# Fitting a helical minibinder to a LytTR family regulator

How does a small protein cover an uneven, oily surface without stranding the polar groups around it? That is the problem posed by this site on a LytTR family transcriptional regulator from Spirosoma validum, where helices, strands and loops bring hydrophobic side chains together with charges and backbone groups. The binder is a 67-residue minibinder with two helices.

Target sequence: MDTINLPGFSRPILLNDILWLKGEATYTRIYYKDGSYAMVTKPLNYFDQYVVFIRVHRSAIVNSMYVHGIVKDNPRSMKLQLSTGDLIGVSRVYHQLISDMFSSK

Starting binder sequence: MIEKILKEIKDSIEDYKEKSKKLRKALKKAGGKEFKIALKFYLANGALFLDKIIENLKKLKKEIEKQ

Folding the sequences together gives this model.
């Protein structure tokens, strides 16, 4: 099981427990699959080093293992749908790439 | 029982093949940051497929052990 050691945690955190990450100024909010969250004193880009974590928006990294598909609310909006039903916005520059990978499902 | 598990394996293989084709096409077109994003999704698709296969093989093992 892949884990990560983070400031403020007494034990390593399983990467598979993390659903997505939100950048909030100099902190990152870690959203777990169970709906709970924690704050860490690491910038969002610290997490780019992990293969499962994909930065799809300036302020959002998703755990790729939990991405179920895409949702397009209107012509200028695309969101990733996670296994929990959460919808995470995708930066416009990545819309074509994401559409190419997910559009037929 | 066993037939259902074998069908789940077959369906998983077909789903993996379809998604893998789209991901490989995206990788050929992508550069820079887009290439890394496509590559990470490609790896995730493979990891999820392997997890499904492993789980179904465990189910088959249990079914054989019931005989």
């Amino acid at each position: 099981m892949d884990t990560i050691n983070l400031p403020g945690f007494s034990r390593p955190i399983l990467l598979n427990d993390i659903l997505w990450l939100k950048g909030e100024a100099t902190y990152t909010r870690i959203y777990y699959k169970d709906g709970s969250y924690a704050m860490v004193t690491k910038p969002l880009n610290y997490f780019d080093q992990y293969v499962v974590f994909i930065r799809v928006h300036r302020s959002a990294i998703v755990n790729s293992m939990y991405v179920h598909g895409i949702v397009k609310d209107n012509p200028r909006s695309m969101k990733l749908q996670l296994s929990t039903g959460d919808l995470i916005g995708v930066s416009r520059v990545y819309h074509q790439l994401i559409s190419d990978m997910f559009s037929s499902k | 029982m066993i037939e259902k598990i074998l069908k789940e394996i077959k369906d998983s293989i077909e789903d993996y093949k379809e998604k893998s084709k789209k991901l490989r096409k995206a990788l050929k077109k992508a550069g820079g940051k887009e290439f890394k994003i496509a590559l990470k999704f490609y790896l995730a698709n493979g990891a999820l497929f392997l997890d499904k296969i492993i789980e179904n093989l465990k189910k088959l093992k249990k079914e054989i052990e019931k005989q």

All structures and effects on binding described here come from computer prediction, not laboratory measurement. Each design makes substitutions in the working design, the best binder so far, and is compared with it.

## Design 1: L23F and E34D

From what the model says, L23F with E34D likely leaves binding about the same. On the binder's first helix, F23 keeps leucine's contact with target M101 and also reaches F102. On the second, the shorter D34 keeps target L97 but loses Y94, which binder K33 picks up. A gain and a loss may cancel here, though the pair cannot show that. Neither substitution is kept.

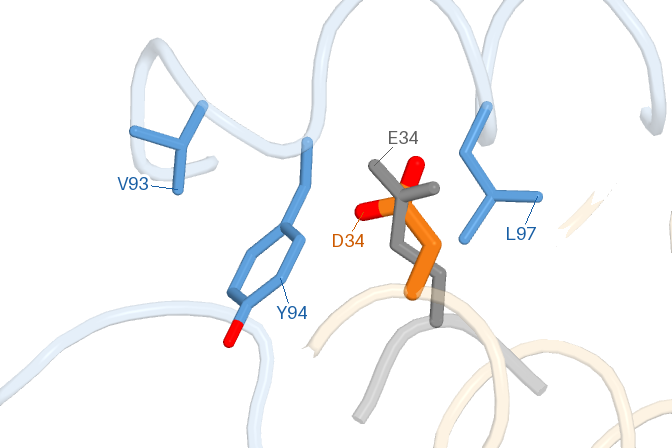
E34D beside target V93, Y94 and L97, with the old side chain in gray, the new one in orange and target residues in blue. Dashes in these pictures mark polar contacts in a single prediction; the discussion ignores those that don't recur across predictions.

## Design 2: E34L

One would expect the E34L variant to bind more weakly than the working design. Glutamate lies against target Y94 and L97, whereas leucine meets V93 and Y94. Binder A26 also loses target M101, and binder F41 loses V67. Leucine looks like a natural partner for these oily neighbors, but it may seat the binder less well. E34 stays.

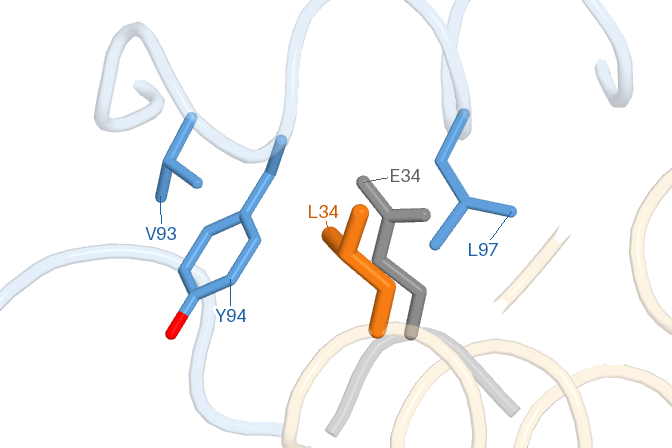
E34L with target V93, Y94 and L97.

## Design 3: K22I and E34D

At a quick look, the prediction is that K22I with E34D hurts binding. K22, on the first helix, only grazes target D100, M101, S104 and K105, while isoleucine settles against M101. D34 again gives up target Y94, and binder F41 loses target V67. The new hydrophobic contact may not repay those losses, but the cost cannot be assigned to either substitution. Both are dropped.

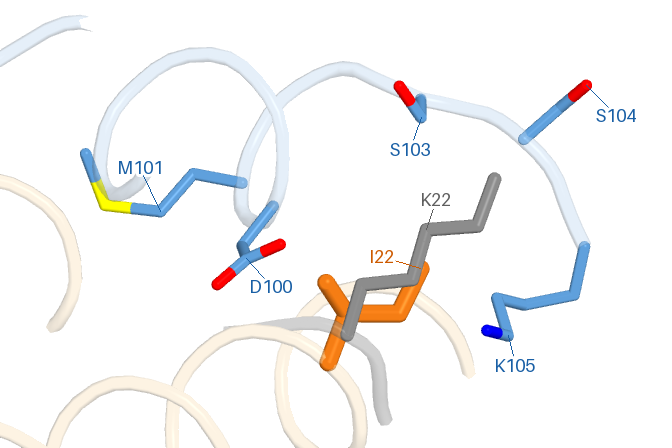
K22I with target D100, M101, S103, S104 and K105.

## Design 4: A38L and A44L

According to the model, A38L with A44L likely weakens binding severely. Both alanines are on the second helix, where A38 sits just within reach of target L97 and M101, and A44 rests against S64. With the leucines, no reliable bound arrangement emerges. Crowding is a plausible cause, since alanine lets a helix approach more closely than leucine does. The alanines remain.

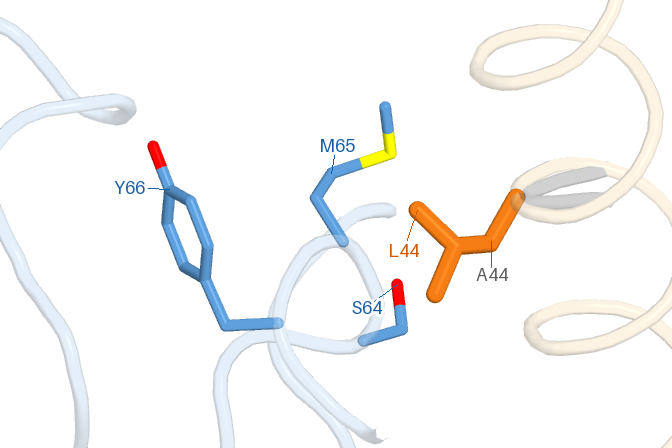
A44L near target S64, M65 and Y66, with the variant laid onto the earlier design's pose.

## Design 5: K40T

The K40T variant is expected to bind less tightly than the working design. From the second helix, K40 hydrogen-bonds to the backbone of target D48, Y50 and F53 and lies along V51 and I54. Threonine instead bonds to the V51 backbone and touches V52 and I54. Lysine offers a long carbon chain tipped with an ammonium group that suits backbone carbonyls, and a short hydroxyl side chain probably cannot replace both features. K40 is retained.

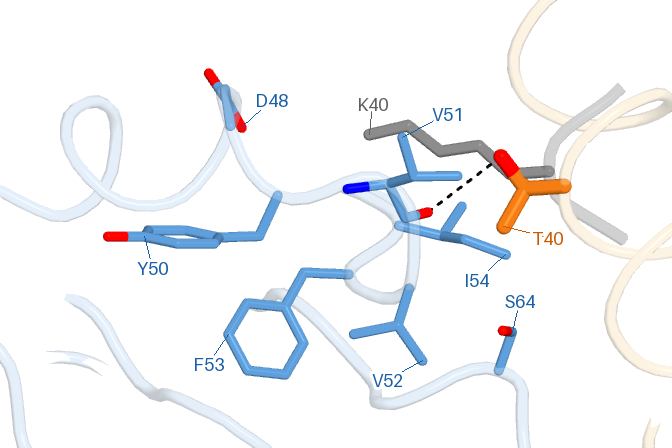
K40T with target D48, Y50, V51, V52, F53, I54 and S64.

## Design 6: K66S

On a first reading of the prediction, K66S seems neutral for binding. This position lies at the end of the second helix, and neither lysine nor serine makes lasting contact with the target. The working design is unchanged.

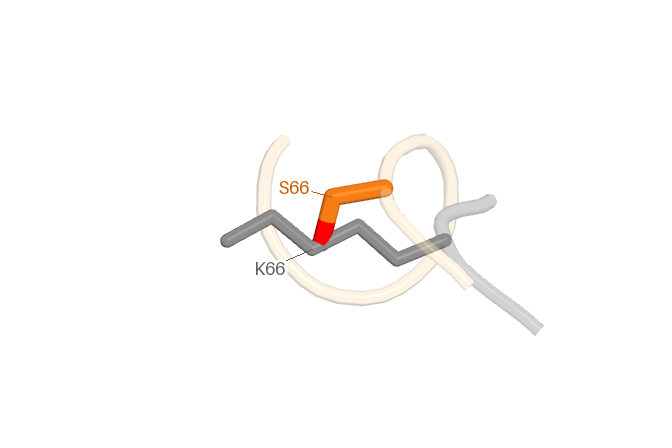
K66S, with no target residue close enough to draw.

## Design 7: A38W

The model suggests that A38W greatly diminishes binding. Alanine only skims target L97 and M101, and with tryptophan the complex cannot be placed with confidence. The small gap beside an alanine need not be a pocket, and a rigid indole probably pushes into the target's helix. This agrees with design 4, which also enlarges this position. A38 stays.

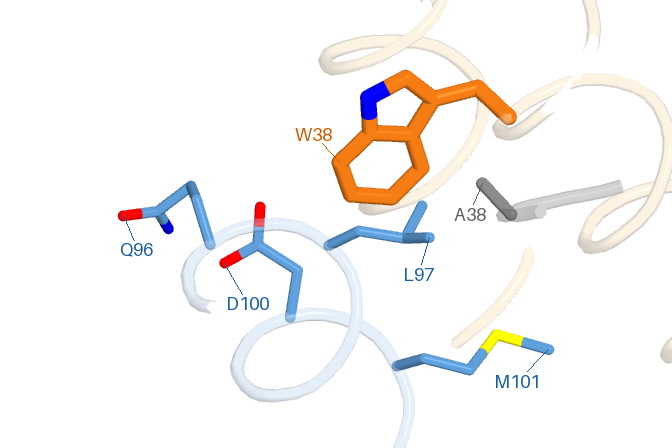
A38W with target Q96, L97, D100 and M101.

## Design 8: N45L

One would predict tighter binding for the N45L variant than for the working design. Neither side chain at this second-helix position touches the target consistently, so its contacts do not explain the gain. Leucine favors a helix more than asparagine does and might steady the segment carrying binder F41 and A44. N45L enters the working design.

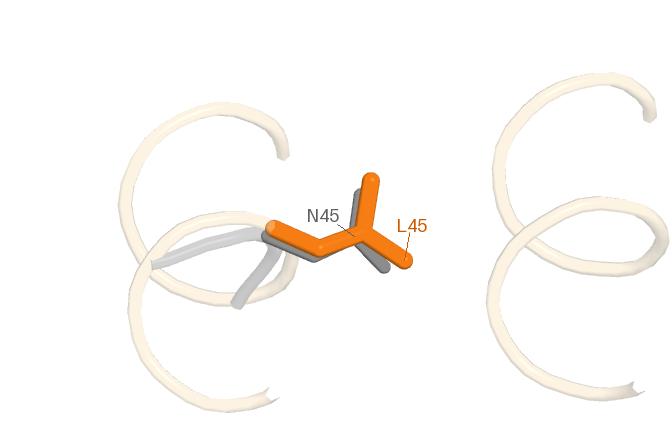
N45L, with no target residue close enough to draw.

## Design 9: K40V

The short verdict on K40V is a large predicted loss of binding. Lysine's hydrogen bonds to the backbone of target D48, Y50 and F53 are beyond valine's chemistry, and the variant has no dependable docked structure. Valine is shaped like threonine but lacks the hydroxyl, which may explain why it fares even worse. Both results suggest a need for reach and hydrogen-bond donation. K40 remains.

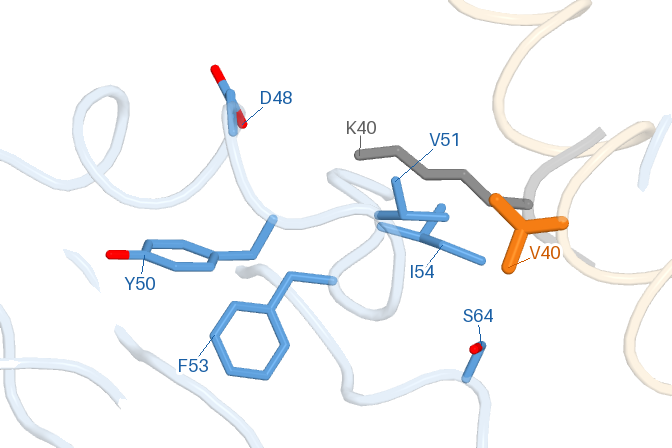
K40V with target D48, Y50, V51, F53, I54 and S64.

## Design 10: A44L and L48I

Going by the model, A44L with L48I likely reduces binding sharply. The binder shifts, so that position 44 leaves target S64 for V51, I54 and M101, while position 48 leaves M65 and only brushes M101. Binder K19, K22 and F41 gain contacts with target M101, D100 and L97, respectively. However, binder L23 loses M101, E34 loses Y94, and K22 loses a hydrogen bond that the working design makes to the target's S103 backbone.

New contacts in a displaced binder need not mean a better fit. Bulk at 44 is a suspect, as in design 4, though neither design tests it alone. Both substitutions are discarded.

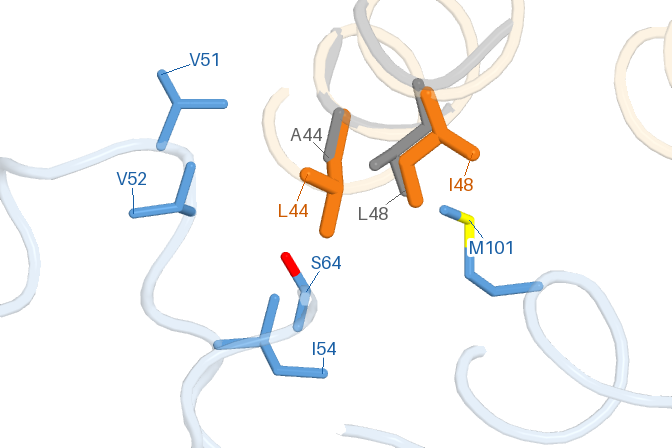
A44L and L48I with target V51, V52, I54, S64 and M101, the old binder laid onto the new pose.

## Design 11: N56H

The N56H variant should, by prediction, bind about as tightly as the working design. Neither asparagine nor histidine engages the target steadily from this part of the second helix, so the imidazole has no evident partner. N56 stays.

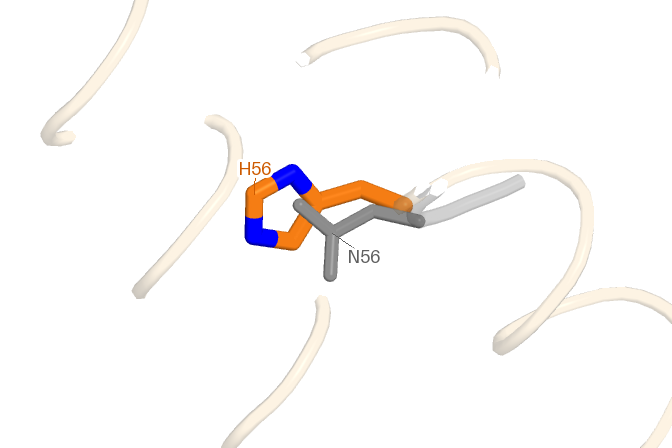
N56H, with no target residue close enough to draw.

## Design 12: S12D

In brief, S12D is computed to leave binding much as it is. This first-helix position has no stable target contact with or without the negative charge. Binder L43 gains a contact with target V51, with no apparent benefit. S12D is not kept.

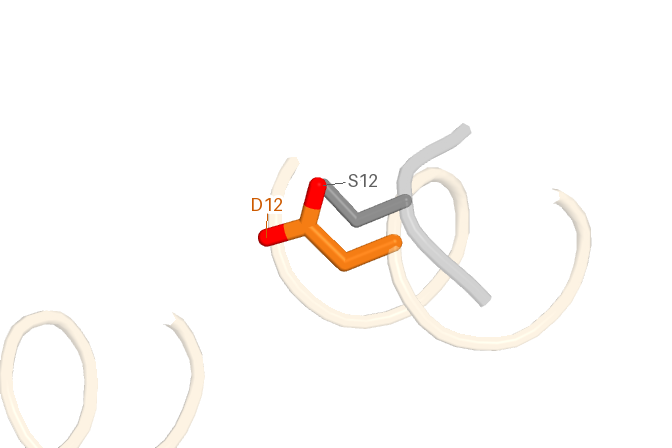
S12D, with no target residue close enough to draw.

## Design 13: L23F and D51K

From the model's account, L23F with D51K likely enhances binding. F23 again extends from target M101 to F102, and binder A38 now rests against M101. An aromatic ring suits both methionine's polarizable sulfur and a neighboring phenylalanine. Binder position 51, on the second helix, reverses its charge without lasting target contact before or after. The ring offers the more visible explanation, but this comparison cannot divide the credit. Both substitutions join N45L in the working design.

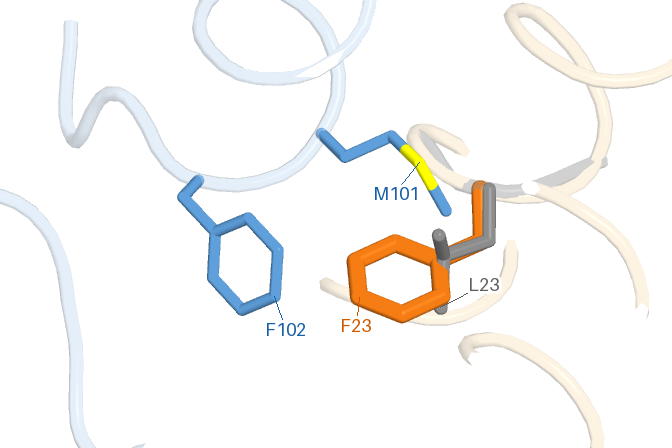
L23F with target M101 and F102.

## Design 14: K22F

One would expect K22F to hold the target more weakly than the working design does. Lysine hydrogen-bonds to the backbone of target S103, whereas phenylalanine merely leans on S104. This loop probably suits a flexible donor better than a hydrophobic side chain, a reading consistent with the K22I pair in design 3. K22 is kept.

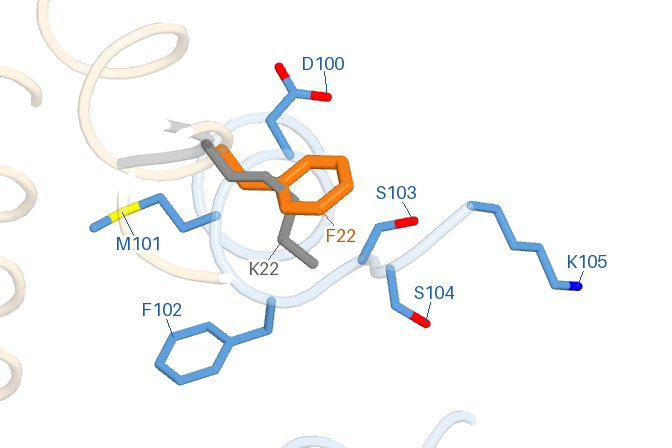
K22F with target D100, M101, F102, S103, S104 and K105.

## Design 15: E34R and L43V

At a glance, the model finds E34R with L43V about neutral for binding. Arginine touches target Y94 and L97 just as glutamate does, suggesting that these contacts use the carbon chain and depend little on the sign of the charge. On the second helix, V43 meets target V51 more fully than leucine does, without a net gain. Neither is adopted.

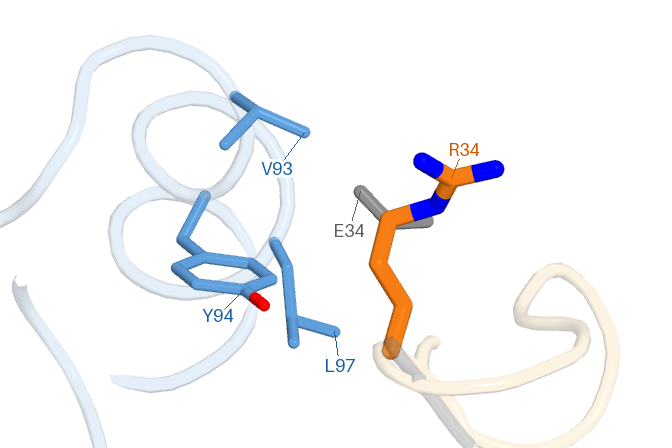
E34R with target V93, Y94 and L97.

## Design 16: F41Y and Y42F

The model indicates that F41Y with Y42F likely has little effect on binding. On the second helix, F41 nestles among target I54, S64, V67, I98, M101 and F102. In a shifted complex, tyrosine keeps I54 and I98, trades the others for Y94 and L97, and hydrogen-bonds to the R55 backbone. Binder position 42 has no steady target contact in either form.

Binder K19 now touches target M101 and bonds to the M101 and S103 backbone, while binder K22 loses S103, F23 loses F102 and A26 loses M101. The new hydroxyl may favor a different seating of similar quality. The working design stands.

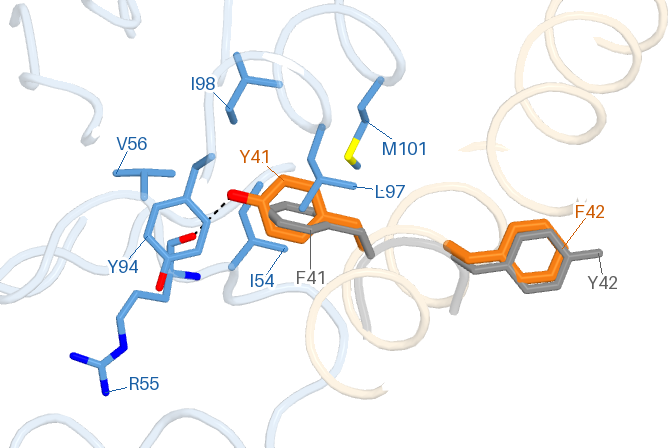
F41Y and Y42F with target I54, R55, V56, Y94, L97, I98 and M101, the old binder laid onto the new pose.

## Design 17: E34S and L48I

The variant with E34S and L48I is expected to bind about as well as the working design. Serine hardly reaches target Y94 and L97, while isoleucine preserves leucine's contact with M65. Binder A38 gains target L97, and binder A26 loses M101. Glutamate's contacts thus appear dispensable here, and the tolerance of I48 strengthens the suspicion against A44L in design 10. Neither substitution is kept.

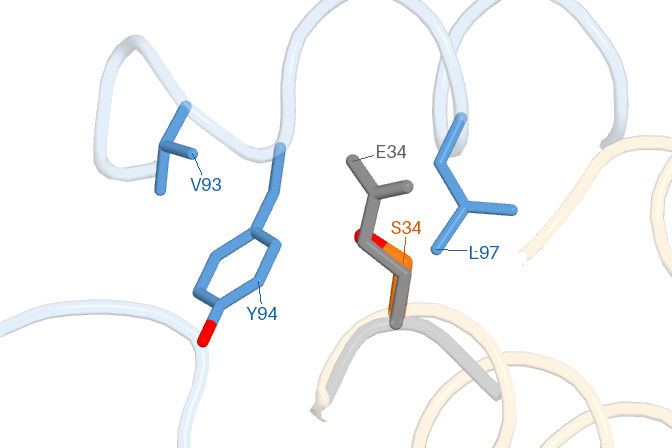
E34S with target V93, Y94 and L97.

## Design 18: L43I and L48V

A quick reading of the prediction shows L43I with L48V making little difference to binding. I43 firms up leucine's faint contact with target V51, and V48 still meets M65. These target loop residues seem to accept several aliphatic partners. Both leucines stay.

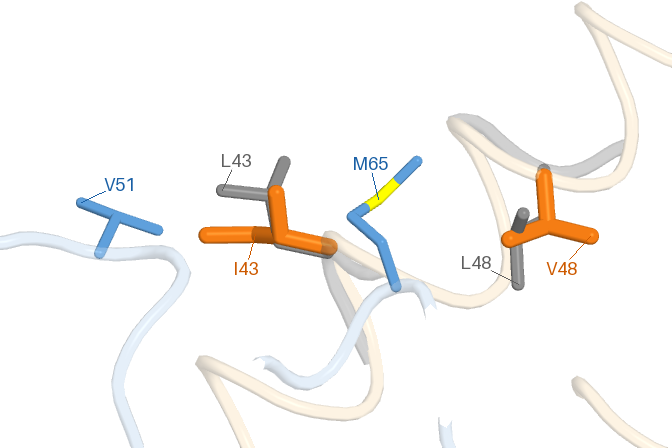
L48V and L43I with target V51 and M65.

## Design 19: F23L

From what the model says, F23L likely diminishes binding. Leucine keeps target M101 but loses F102, while binder A38 loses M101 and binder F41 loses I98. Because K51 remains, this reversal isolates a contribution from the ring, which apparently helps its neighbors seat as well. Its lack of benefit in design 1 may reflect the accompanying E34D or the absence of N45L and D51K. F23 is retained.

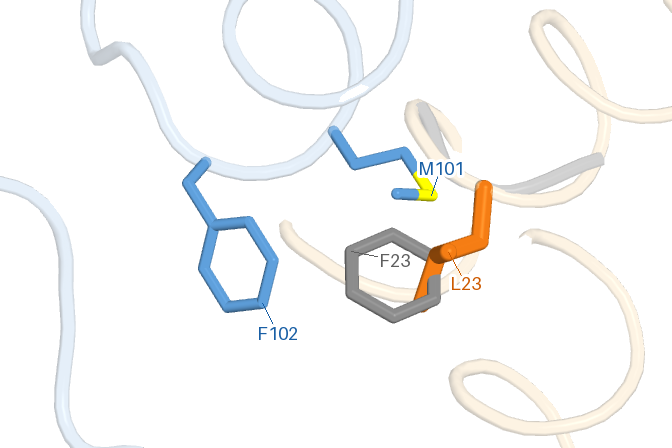
F23L with target M101 and F102.

## The final design

The best binder is design 13, carrying L23F, N45L and D51K. It is predicted to bind far better than the starting design, and its interface is modelled with confidence.

Final binder sequence: MIEKILKEIKDSIEDYKEKSKKFRKALKKAGGKEFKIALKFYLALGALFLKKIIENLKKLKKEIEKQ

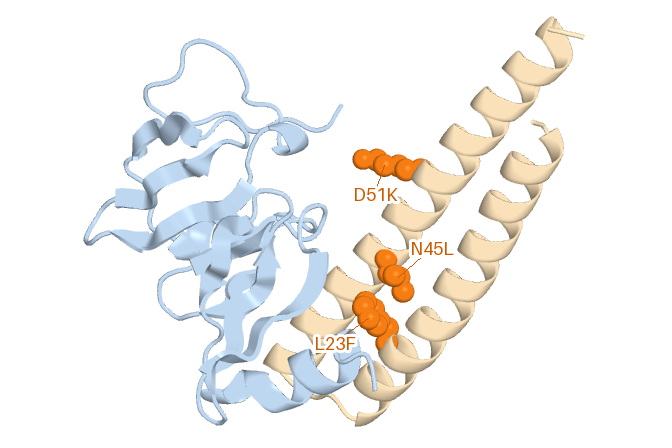
The whole final complex, with the target pale blue, the binder pale orange and side chains that differ from the start as orange spheres.

## What this target wants from a binder

The predictions favor an aromatic core, with binder F23 against target M101 and F102, and binder F41 among I54, S64, V67, I98, M101 and F102. Binder I37 extends this hydrophobic surface over target I54, Y94 and L97. Around the core they favor long hydrogen-bond donors: binder K40 for the backbone of target D48, Y50 and F53, and binder K22 for that of S103. Binder K29 adds a salt bridge to target D100, and binder A26 and A47 touch M101 and M65, though these positions and I37 are untested.

The binder's edges appear more permissive. Positions 43 and 48 accept branched aliphatic side chains, and 34 tolerates several polar ones, in each case within paired substitutions. Leucine at 45 is favored despite having no steady target contact, while the separate value of K51 is unknown.

The predictions argue against short side chains at binder position 40, hydrophobic ones at 22, leucine at 23 or 34, and bulk at 38 and probably 44, where alanine seems to let the helix lie close to the target.